# Binding the edge of a quinolone resistance protein

An exposed strand poses a double chemical problem: its backbone offers hydrogen bonds only to well-aligned partners, while the greasy side chains beside it need a cover of matching shape. Here that edge belongs to a quinolone resistance protein from Caryophanon latum, and the binder is an 80-residue miniprotein.

Target: MAIGIVFERCHFVDCTFSHIDFTDASFLHCDLSNCTFSNSLLYRTAFTNCKMVGTKFVGMTLTATSFVDCLMERAAFEESVWKHVTYQASTLTNSDWYAVKHDHLLIDRCELTDARFEETTLNGVDISTSQFSALHISKDDVEGCIIHAEQAPILLAICGIRLKEAVD

Starting binder: DDELKLRVFFRRKGSDEVEESVIDLDDIRSSEELSEAIQAAIDEARRLAADGEIRPLFVFRIFEGSFGEILRERAERARR

This is the structural model for those sequences.
């Protein structure tokens, strides 16, 4: 009954995928750089060890979908809807999360420097295990975000508060 | 070298031997046609597994190269 489809070592650079049902599909060691997913079904889909620089999931619905050990610099997710989506051990530098609606979003050990979360709440989202030197997010959208104490200076700067350098 | 082939690896039910099927994409000129071909391959794999002919795991591999560049070049030639 459950059918697994694995795309292994596929090089789909600069392609558009439209109207494909990727249910229970896995992408392993693929290069999906500058690809666009459009009107496709990403349900129980996994991306592992993939290069996804500039990959676009604009206006997509992602359900029970994971990204593990992926390079997703400048990936774009504008206006996507996510349910049970996981990003783990992945690089999301300069990624665009404009107007993303999410439920049960997990972010673990990711690089988020300069990720943009305009119109995307991080309320209840735990980014404490991730790294970033800057985030582009409003005070309203950062409310309720769960962080590690070491990350507080960046969040304070977002709110217009500057920390005086301190010893210990 | 610039051939577009979708290689599909699978096993028949009751066998550990890996078999290969090759889907020739030489006539594909656009991302839309590529998407249709991929969906058709997925549909066939799902059908065979549901019928009990093959094990429910398929591995797809594509010849190395910039797929987007090849498709763009083919689209340019088709406009000639």
């Amino acid at each position: 009954m459950a059918i697994g489809i694995v795309f292994e070592r596929c090089h789909f650079v600069d392609c558009t995928f439209s109207h494909i049902d990727f249910t229970d599909a896995s992408f392993l060691h693929c290069d999906l750089s500058n690809c666009t997913f459009s009107n496709s079904l990403l349900y129980r889909t996994a991306f592992t060890n993939c290069k996804m620089v500039g990959t676009k999931f604009v206006g997509m619905t992602l359900t029970a979908t994971s990204f593990v050990d992926c390079l997703m610099e400048r990936a774009a997710f504008e206006e996507s809807v996510w349910k049970h989506v996981t990003y783990q051990a992945s690089t999301l530098t300069n990624s665009d999360w404009y107007a993303v609606k999410h439920d049960h979003l997990l972010i673990d050990r990711c690089e988020l420097t300069d990720a943009r979360f305009e119109e995307t709440t991080l309320n209840g989202v735990d980014i404490s295990t991730s790294q970033f030197s800057a985030l582009h997010i409003s005070k309203d959208d950062v409310e309720g975000c769960i962080i590690h104490a070491e990350q507080a200076p960046i969040l304070l700067a977002i709110c217009g508060i500057r920390l005086k350098e301190a010893v210990d | 070298d610039d051939e577009l082939k979708l290689r599909v690896f699978f096993r028949r039910k009751g066998s550990d031997e890996v078999e290969e099927s090759v889907i020739d994409l030489d006539d594909i000129r656009s991302s839309e046609e590529l998407s249709e071909a991929i969906q058709a391959a997925i549909d066939e794999a799902r059908r065979l597994a549901a019928d009990g002919e093959i094990r429910p795991l398929f591995v797809f591999r594509i010849f190395e190269g910039s797929f987007g560049e090849i498709l763009r070049e083919r689209a340019e030639r088709a406009r000639r």

All structures and effects below come from a structure prediction model, so real binding may differ.

The binder's third strand pairs with the target's Gly4, Val6 and Glu8. Its first helix lies across the target's Phe7, Phe12, Phe17 and Ile20, while a loop and the second helix meet target residues 10–15. Every swap is in the binder. The target residues discussed are numbered 23 or below; binder residues, apart from position 19, are 31 or above.

## The paired strand and adjoining loop

What does E19T/Q39A/R61P/G68P do to the starting design?

Prediction: Computed binding goes down. The binder's Gln39 hydrogen bond to the target's Asp21 backbone disappears, as does the Arg61 salt bridge to Glu8. Pro68, lacking an amide hydrogen, loses the backbone bond to Val13, and strand pairing at Gly4 lapses. Position 19 has no steady contact either way, so the other three swaps are likelier causes.

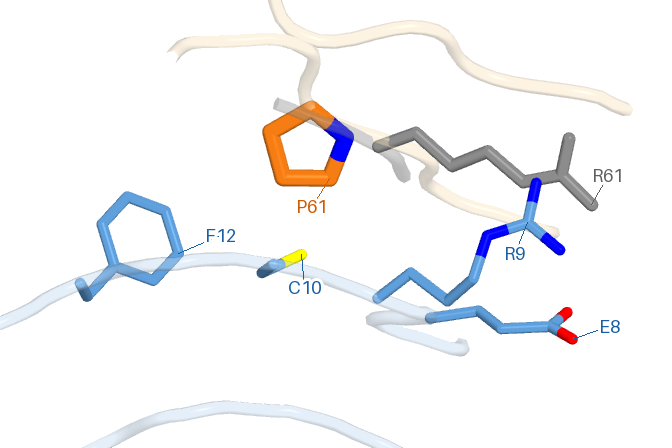
R61P near the target's Glu8, Arg9, Cys10 and Phe12, with the old side chain gray, the new one orange and target residues blue. Each close-up shows one of several predicted models, with close polar atoms joined by dashes; the description keeps to bonds found in a majority of the models.

How does L57I/I62G/S66D/A75I compare?

Prediction: It ranks about level, and the starting design remains the running best. Gly62 gives up packing against the target's Cys10 and Phe12, and Ile57 only grazes Gly4. Asp66 now rests on Val13 and the binder's Phe67 gains a backbone bond to His11, which may compensate. Position 75 stays out of contact.

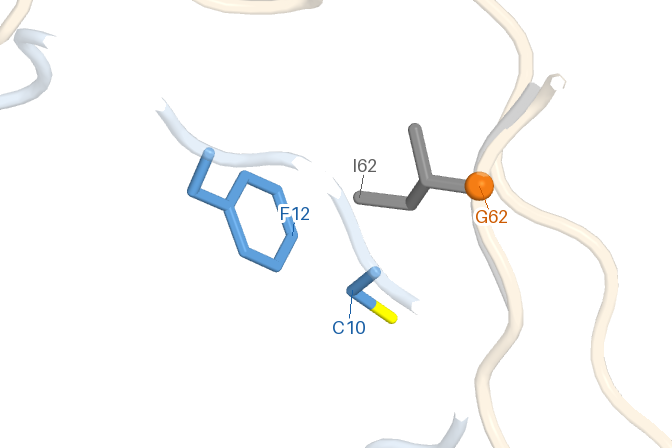
I62G beside the target's Cys10 and Phe12.

## The first helix and the aromatic patch

What follows from S35G/Q39H?

Prediction: The pair is expected to reduce affinity. The binder's Ser35 hydrogen-bonds to the target backbone at both Thr16 and Ser18, which glycine has no hydroxyl to do. His39 also drops the bond to Asp21. The helix probably suffers from losing these polar anchors.

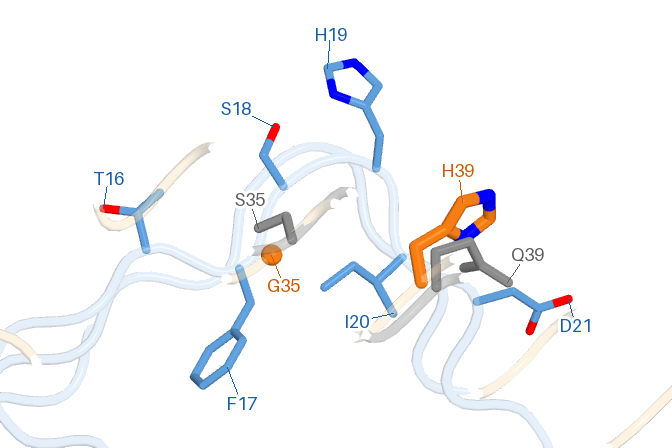
S35G/Q39H along the target's Thr16 to Asp21.

How does the interface respond to I38F/P56K?

Prediction: Computed binding falls sharply. The binder's Ile38 touches Phe7, Phe12, Phe17 and Ile20, whereas the larger, flatter phenylalanine packs against only Phe12 and Phe17. Lys56 loses proline's contact with Ile3 and its backbone bond to Gly4. Either poor fit or a loosened strand could be responsible.

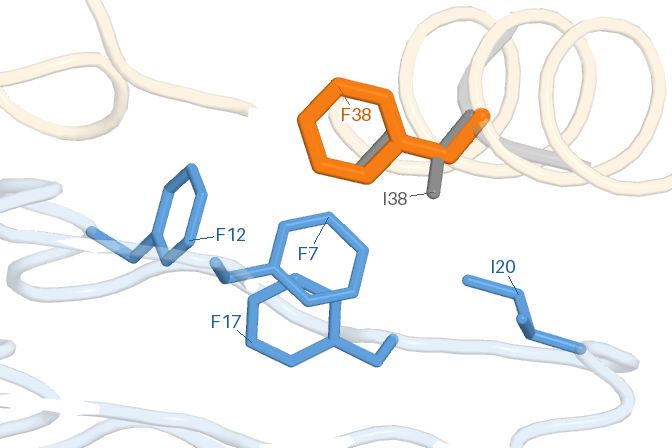
I38F among the target's Phe7, Phe12, Phe17 and Ile20.

Where does Q39R/V59M/F60M/F67I land?

Prediction: Expected affinity is essentially unchanged, and the running best stays. Met60 loses phenylalanine's packing on Ile5 and Phe7 and its strand bonds, but Met59 picks up a backbone bond to Val6. Arg39 bonds to the Ser18 and His19 backbone in place of Asp21, and Ile67 still covers Phe12. The replacements may offset the losses.

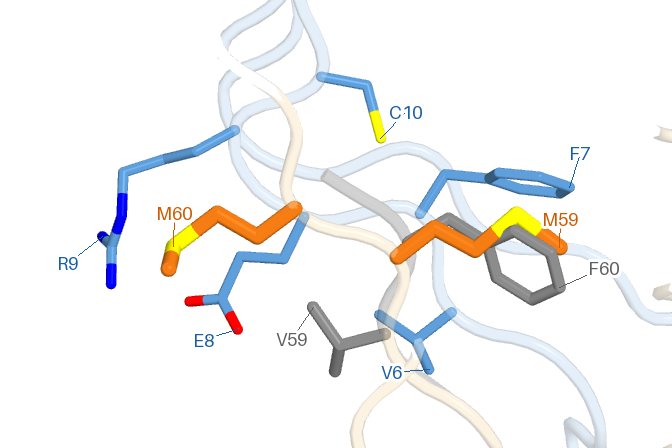
F60M/V59M beside the target's Val6 to Cys10, with the old binder laid onto the new pose.

What happens with S35D/V59A?

Prediction: This design ranks far lower. Asp35 keeps the bond to Ser18 but loses Thr16; a charged carboxylate cannot donate hydrogen bonds as a hydroxyl does, and is costly to bury near Ile20. Ala59 makes backbone bonds to Val6 and Glu8, but the binder's Ile38 leaves Phe7 and Phe12, suggesting a displaced helix.

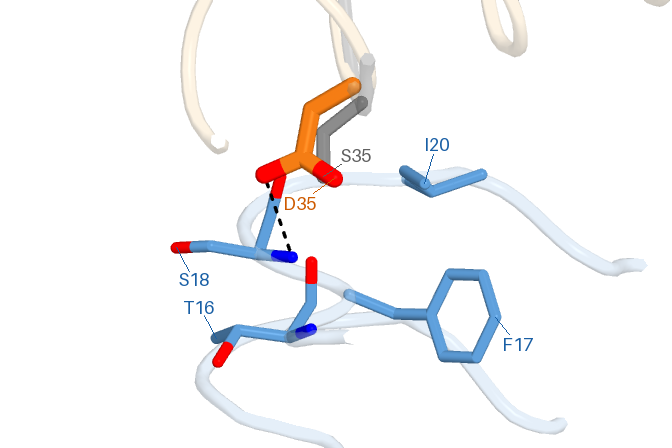
S35D against the target's Thr16, Phe17, Ser18 and Ile20.

## The rim and the helix's polar contacts

What is the effect of E32D/S66N?

Prediction: These swaps are expected to enhance affinity, and both enter the running best. Asp32 merely brushes the target's Ser18, and Asn66 brushes Val13 and Asp14. The binder's Phe67 gains a backbone bond to Val13, while Arg72 loses its salt bridge to Asp14. A better-seated loop is plausible, though these contacts do not clearly explain the gain.

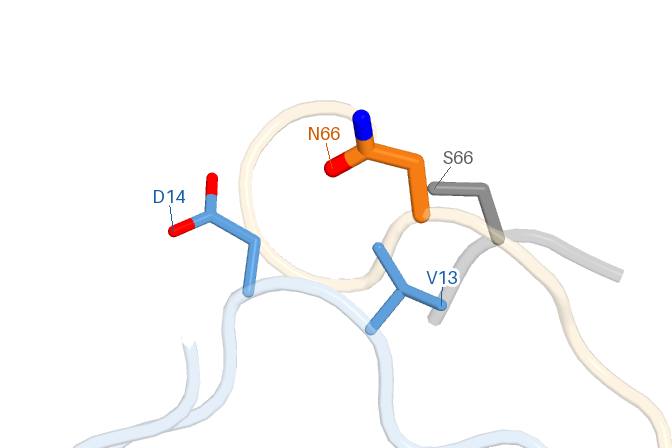
S66N near the target's Val13 and Asp14.

How does S31D/S35D/A49L/F58M fare on this background?

Prediction: Computed binding drops steeply. Asp31 adds a hydrogen bond to Thr16, but Asp35 again loses its own. Leu49 no longer packs on Ile3 as alanine does, while Met58 preserves strand pairing. Asp35 recurs in two large declines, which makes it a suspect without isolating it.

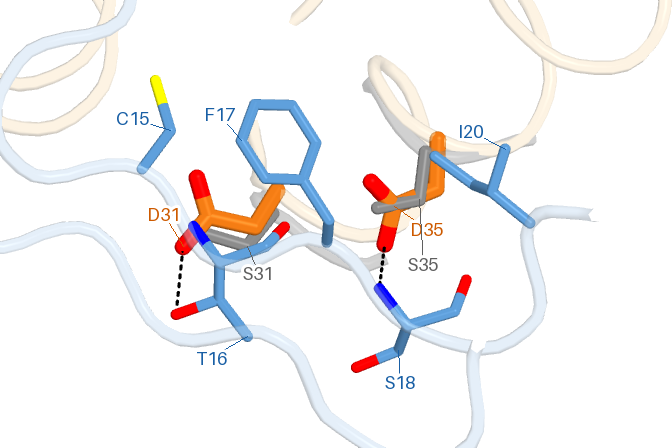
S35D/S31D beside the target's Cys15 to Ser18 and Ile20.

What comes of S35G/N66R?

Prediction: The variant ranks much lower. Gly35 forfeits both bonds to the target backbone, and Arg66 finds no steady partner. The Phe67 bond to Val13 also goes, and the returning Arg72 salt bridge apparently cannot make up the difference.

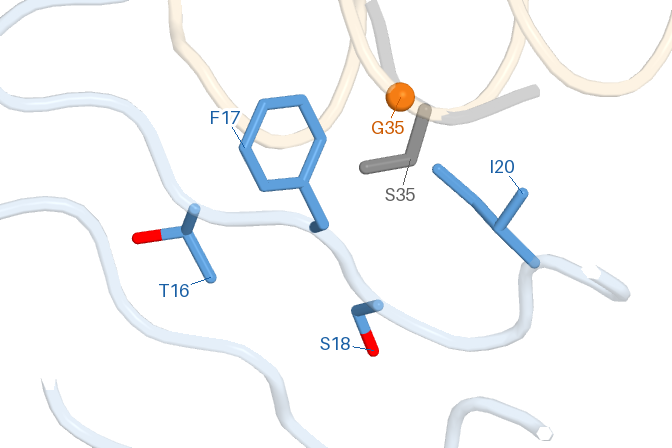
S35G facing the target's Thr16, Phe17, Ser18 and Ile20.

Does Q39R/R46K/L57N/I62K shift the ranking?

Prediction: It ranks lower. Lys46 keeps the salt bridge to Asp21, yet loses the bonds that arginine's broad guanidinium group makes to the Asp21 and Thr23 backbone, so charge alone may be insufficient. Lys62 and Asn57 also surrender packing, while Arg39 again turns to Ser18 and His19.

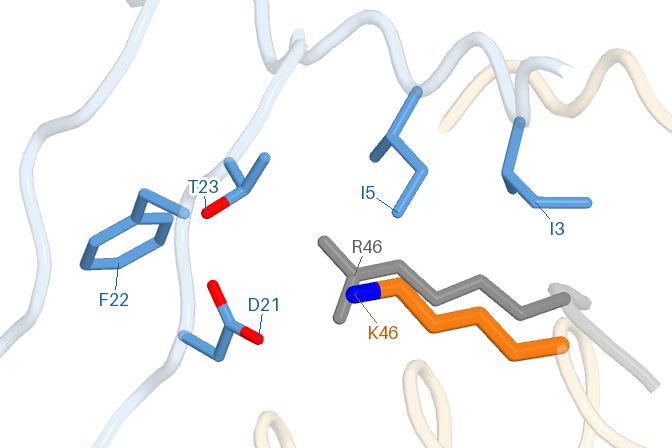
R46K near the target's Ile3, Ile5, Asp21, Phe22 and Thr23.

What about A45L/G65Q?

Prediction: Computed binding goes down. Leu45 loses even alanine's light touch on Ile5, and Gln65 only skims His11. Elsewhere, the binder's Ile42 leaves Phe22 and Phe67 loses its bond to Val13, so the cost may be indirect.

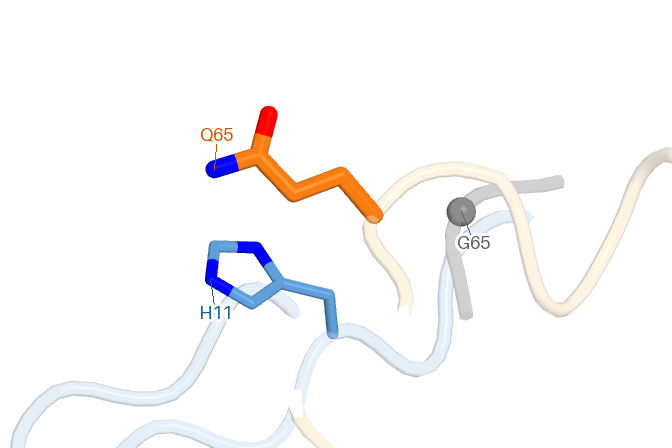
G65Q beside the target's His11.

## Hydrophobic packing and backbone contacts

What does I38T/P56L bring?

Prediction: The design ranks far lower, and the model cannot place it reliably, leaving no new contacts to interpret. Threonine is branched like isoleucine but smaller and polar, probably a poor partner for three target phenylalanines. The binder's Pro56, which packs on Met1 and Ile3, is again replaced alongside Ile38, so their effects cannot be separated.

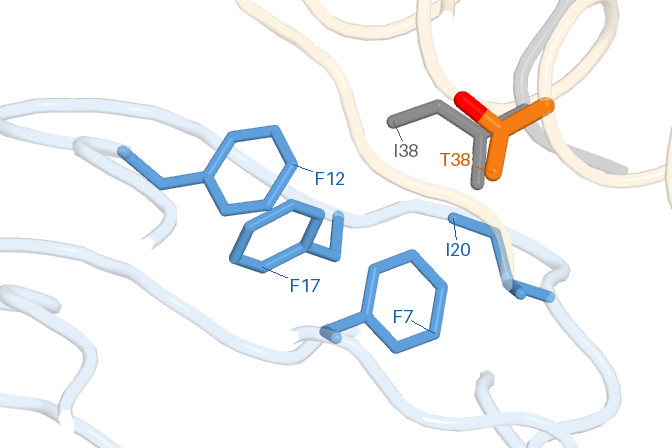
I38T near the target's Phe7, Phe12, Phe17 and Ile20, with the variant laid onto the earlier design's pose.

How does Q39M/L57W/R61D/G68P turn out?

Prediction: The set is expected to reduce affinity greatly. Met39 trades a hydrogen bond for packing on Ile20 and Asp21, Trp57 reaches Val6 and Glu8, and Pro68 rests on Asp14. Asp61 loses contact with Glu8, perhaps through repulsion. Strand bonds to Gly4 and Glu8 break, which may outweigh the added packing.

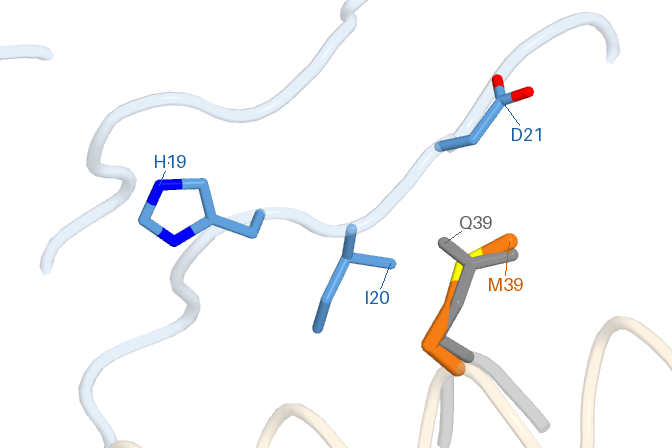
Q39M next to the target's His19, Ile20 and Asp21.

What results from I62L/E64A/G65R/F67L?

Prediction: Computed binding goes up, and all four swaps join the running best. Leu62 and Leu67 still cover the target's Phe12 and keep their backbone bonds to His11 and Val13. Ala64 and Arg65 make only glancing contact. The binder's Arg72 regains Asp14, Leu34 meets Cys15 and Arg46 meets Ile5. The leucines may let the region settle better, but no single swap can take the credit.

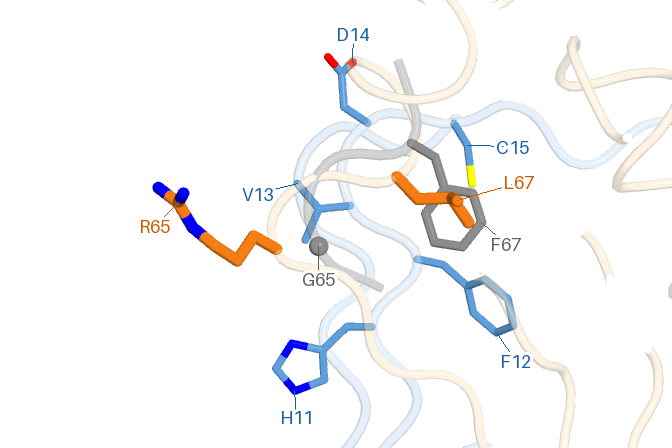
F67L/G65R along the target's His11 to Cys15.

Where does S35T/L57F/N66D/L67R rank?

Prediction: It ranks much lower. Thr35 retains a hydroxyl but bonds only to Thr16, perhaps constrained by its extra methyl. Arg67 abandons Phe12 and the Val13 backbone for His11, removing a hydrophobic cover. Phe57 makes little contact and Asp66 has no steady partner.

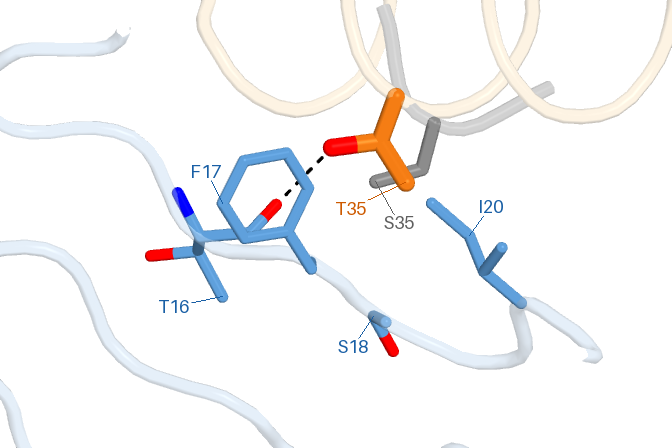
S35T beside the target's Thr16, Phe17, Ser18 and Ile20.

What is the outcome of Q39L/R46N/N66V/R72H?

Prediction: Computed binding falls a long way, and no dependable bound arrangement emerges. Leu39 cannot replace glutamine's side-chain hydrogen bond, Asn46 lacks arginine's reach and charge, and His72 is a doubtful partner for Asp14. Val66 alters a light contact. Removing several polar anchors together is a likely explanation.

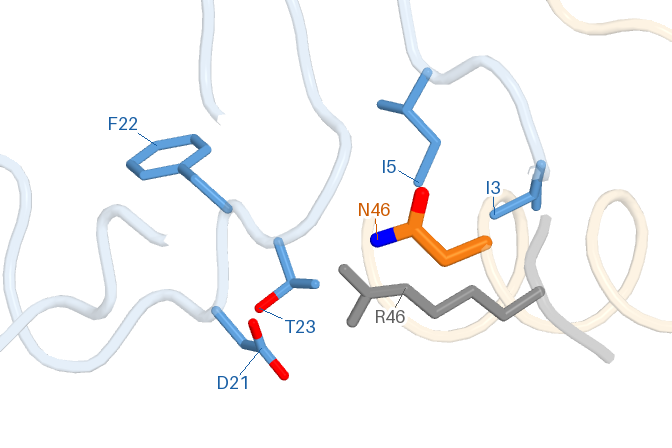
R46N near the target's Ile3, Ile5, Asp21, Phe22 and Thr23, with the variant laid onto the earlier design's pose.

## What this target wants

The overall best carries E32D/I62L/E64A/G65R/S66N/F67L. It ranks far above the start, with a confidently predicted interface.

Final binder: DDELKLRVFFRRKGSDEVEESVIDLDDIRSSDELSEAIQAAIDEARRLAADGEIRPLFVFRLFARNLGEILRERAERARR

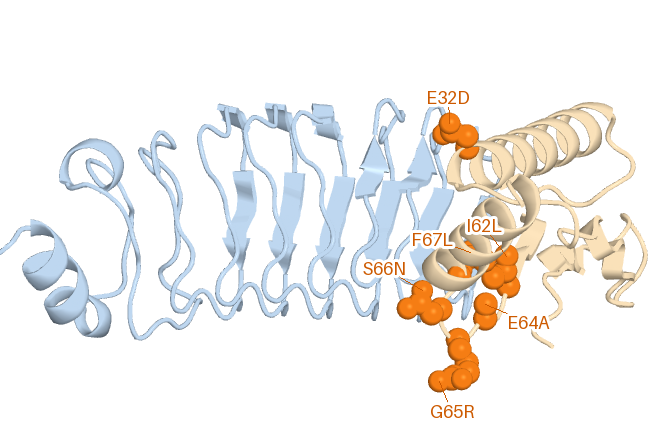
The whole final complex, with the target pale blue, the binder pale orange and side chains that differ from the start as orange spheres.

Because swaps come in groups, preferences at single positions remain inferences. On the binder's first helix, the predictions favor a small hydroxyl at Ser35 bridging the target's Thr16 and Ser18, a branched hydrocarbon at Ile38 on the aromatic patch, and Arg46 holding Asp21 and Thr23. Position 39 appears to suit a long hydrogen-bond donor such as glutamine.

They also favor backbone pairing from binder residues 56–60 to the target's Gly4, Val6 and Glu8, leucines at 62 and 67 over Phe12, and backbone bonds to His11 and Val13. The Arg61 and Arg72 salt bridges seem more dispensable.

The predictions argue against glycine, aspartate or threonine at 35, aromatic or polar replacements at 38, losing Pro56, shortening Arg46, charge at 67 and proline at 68.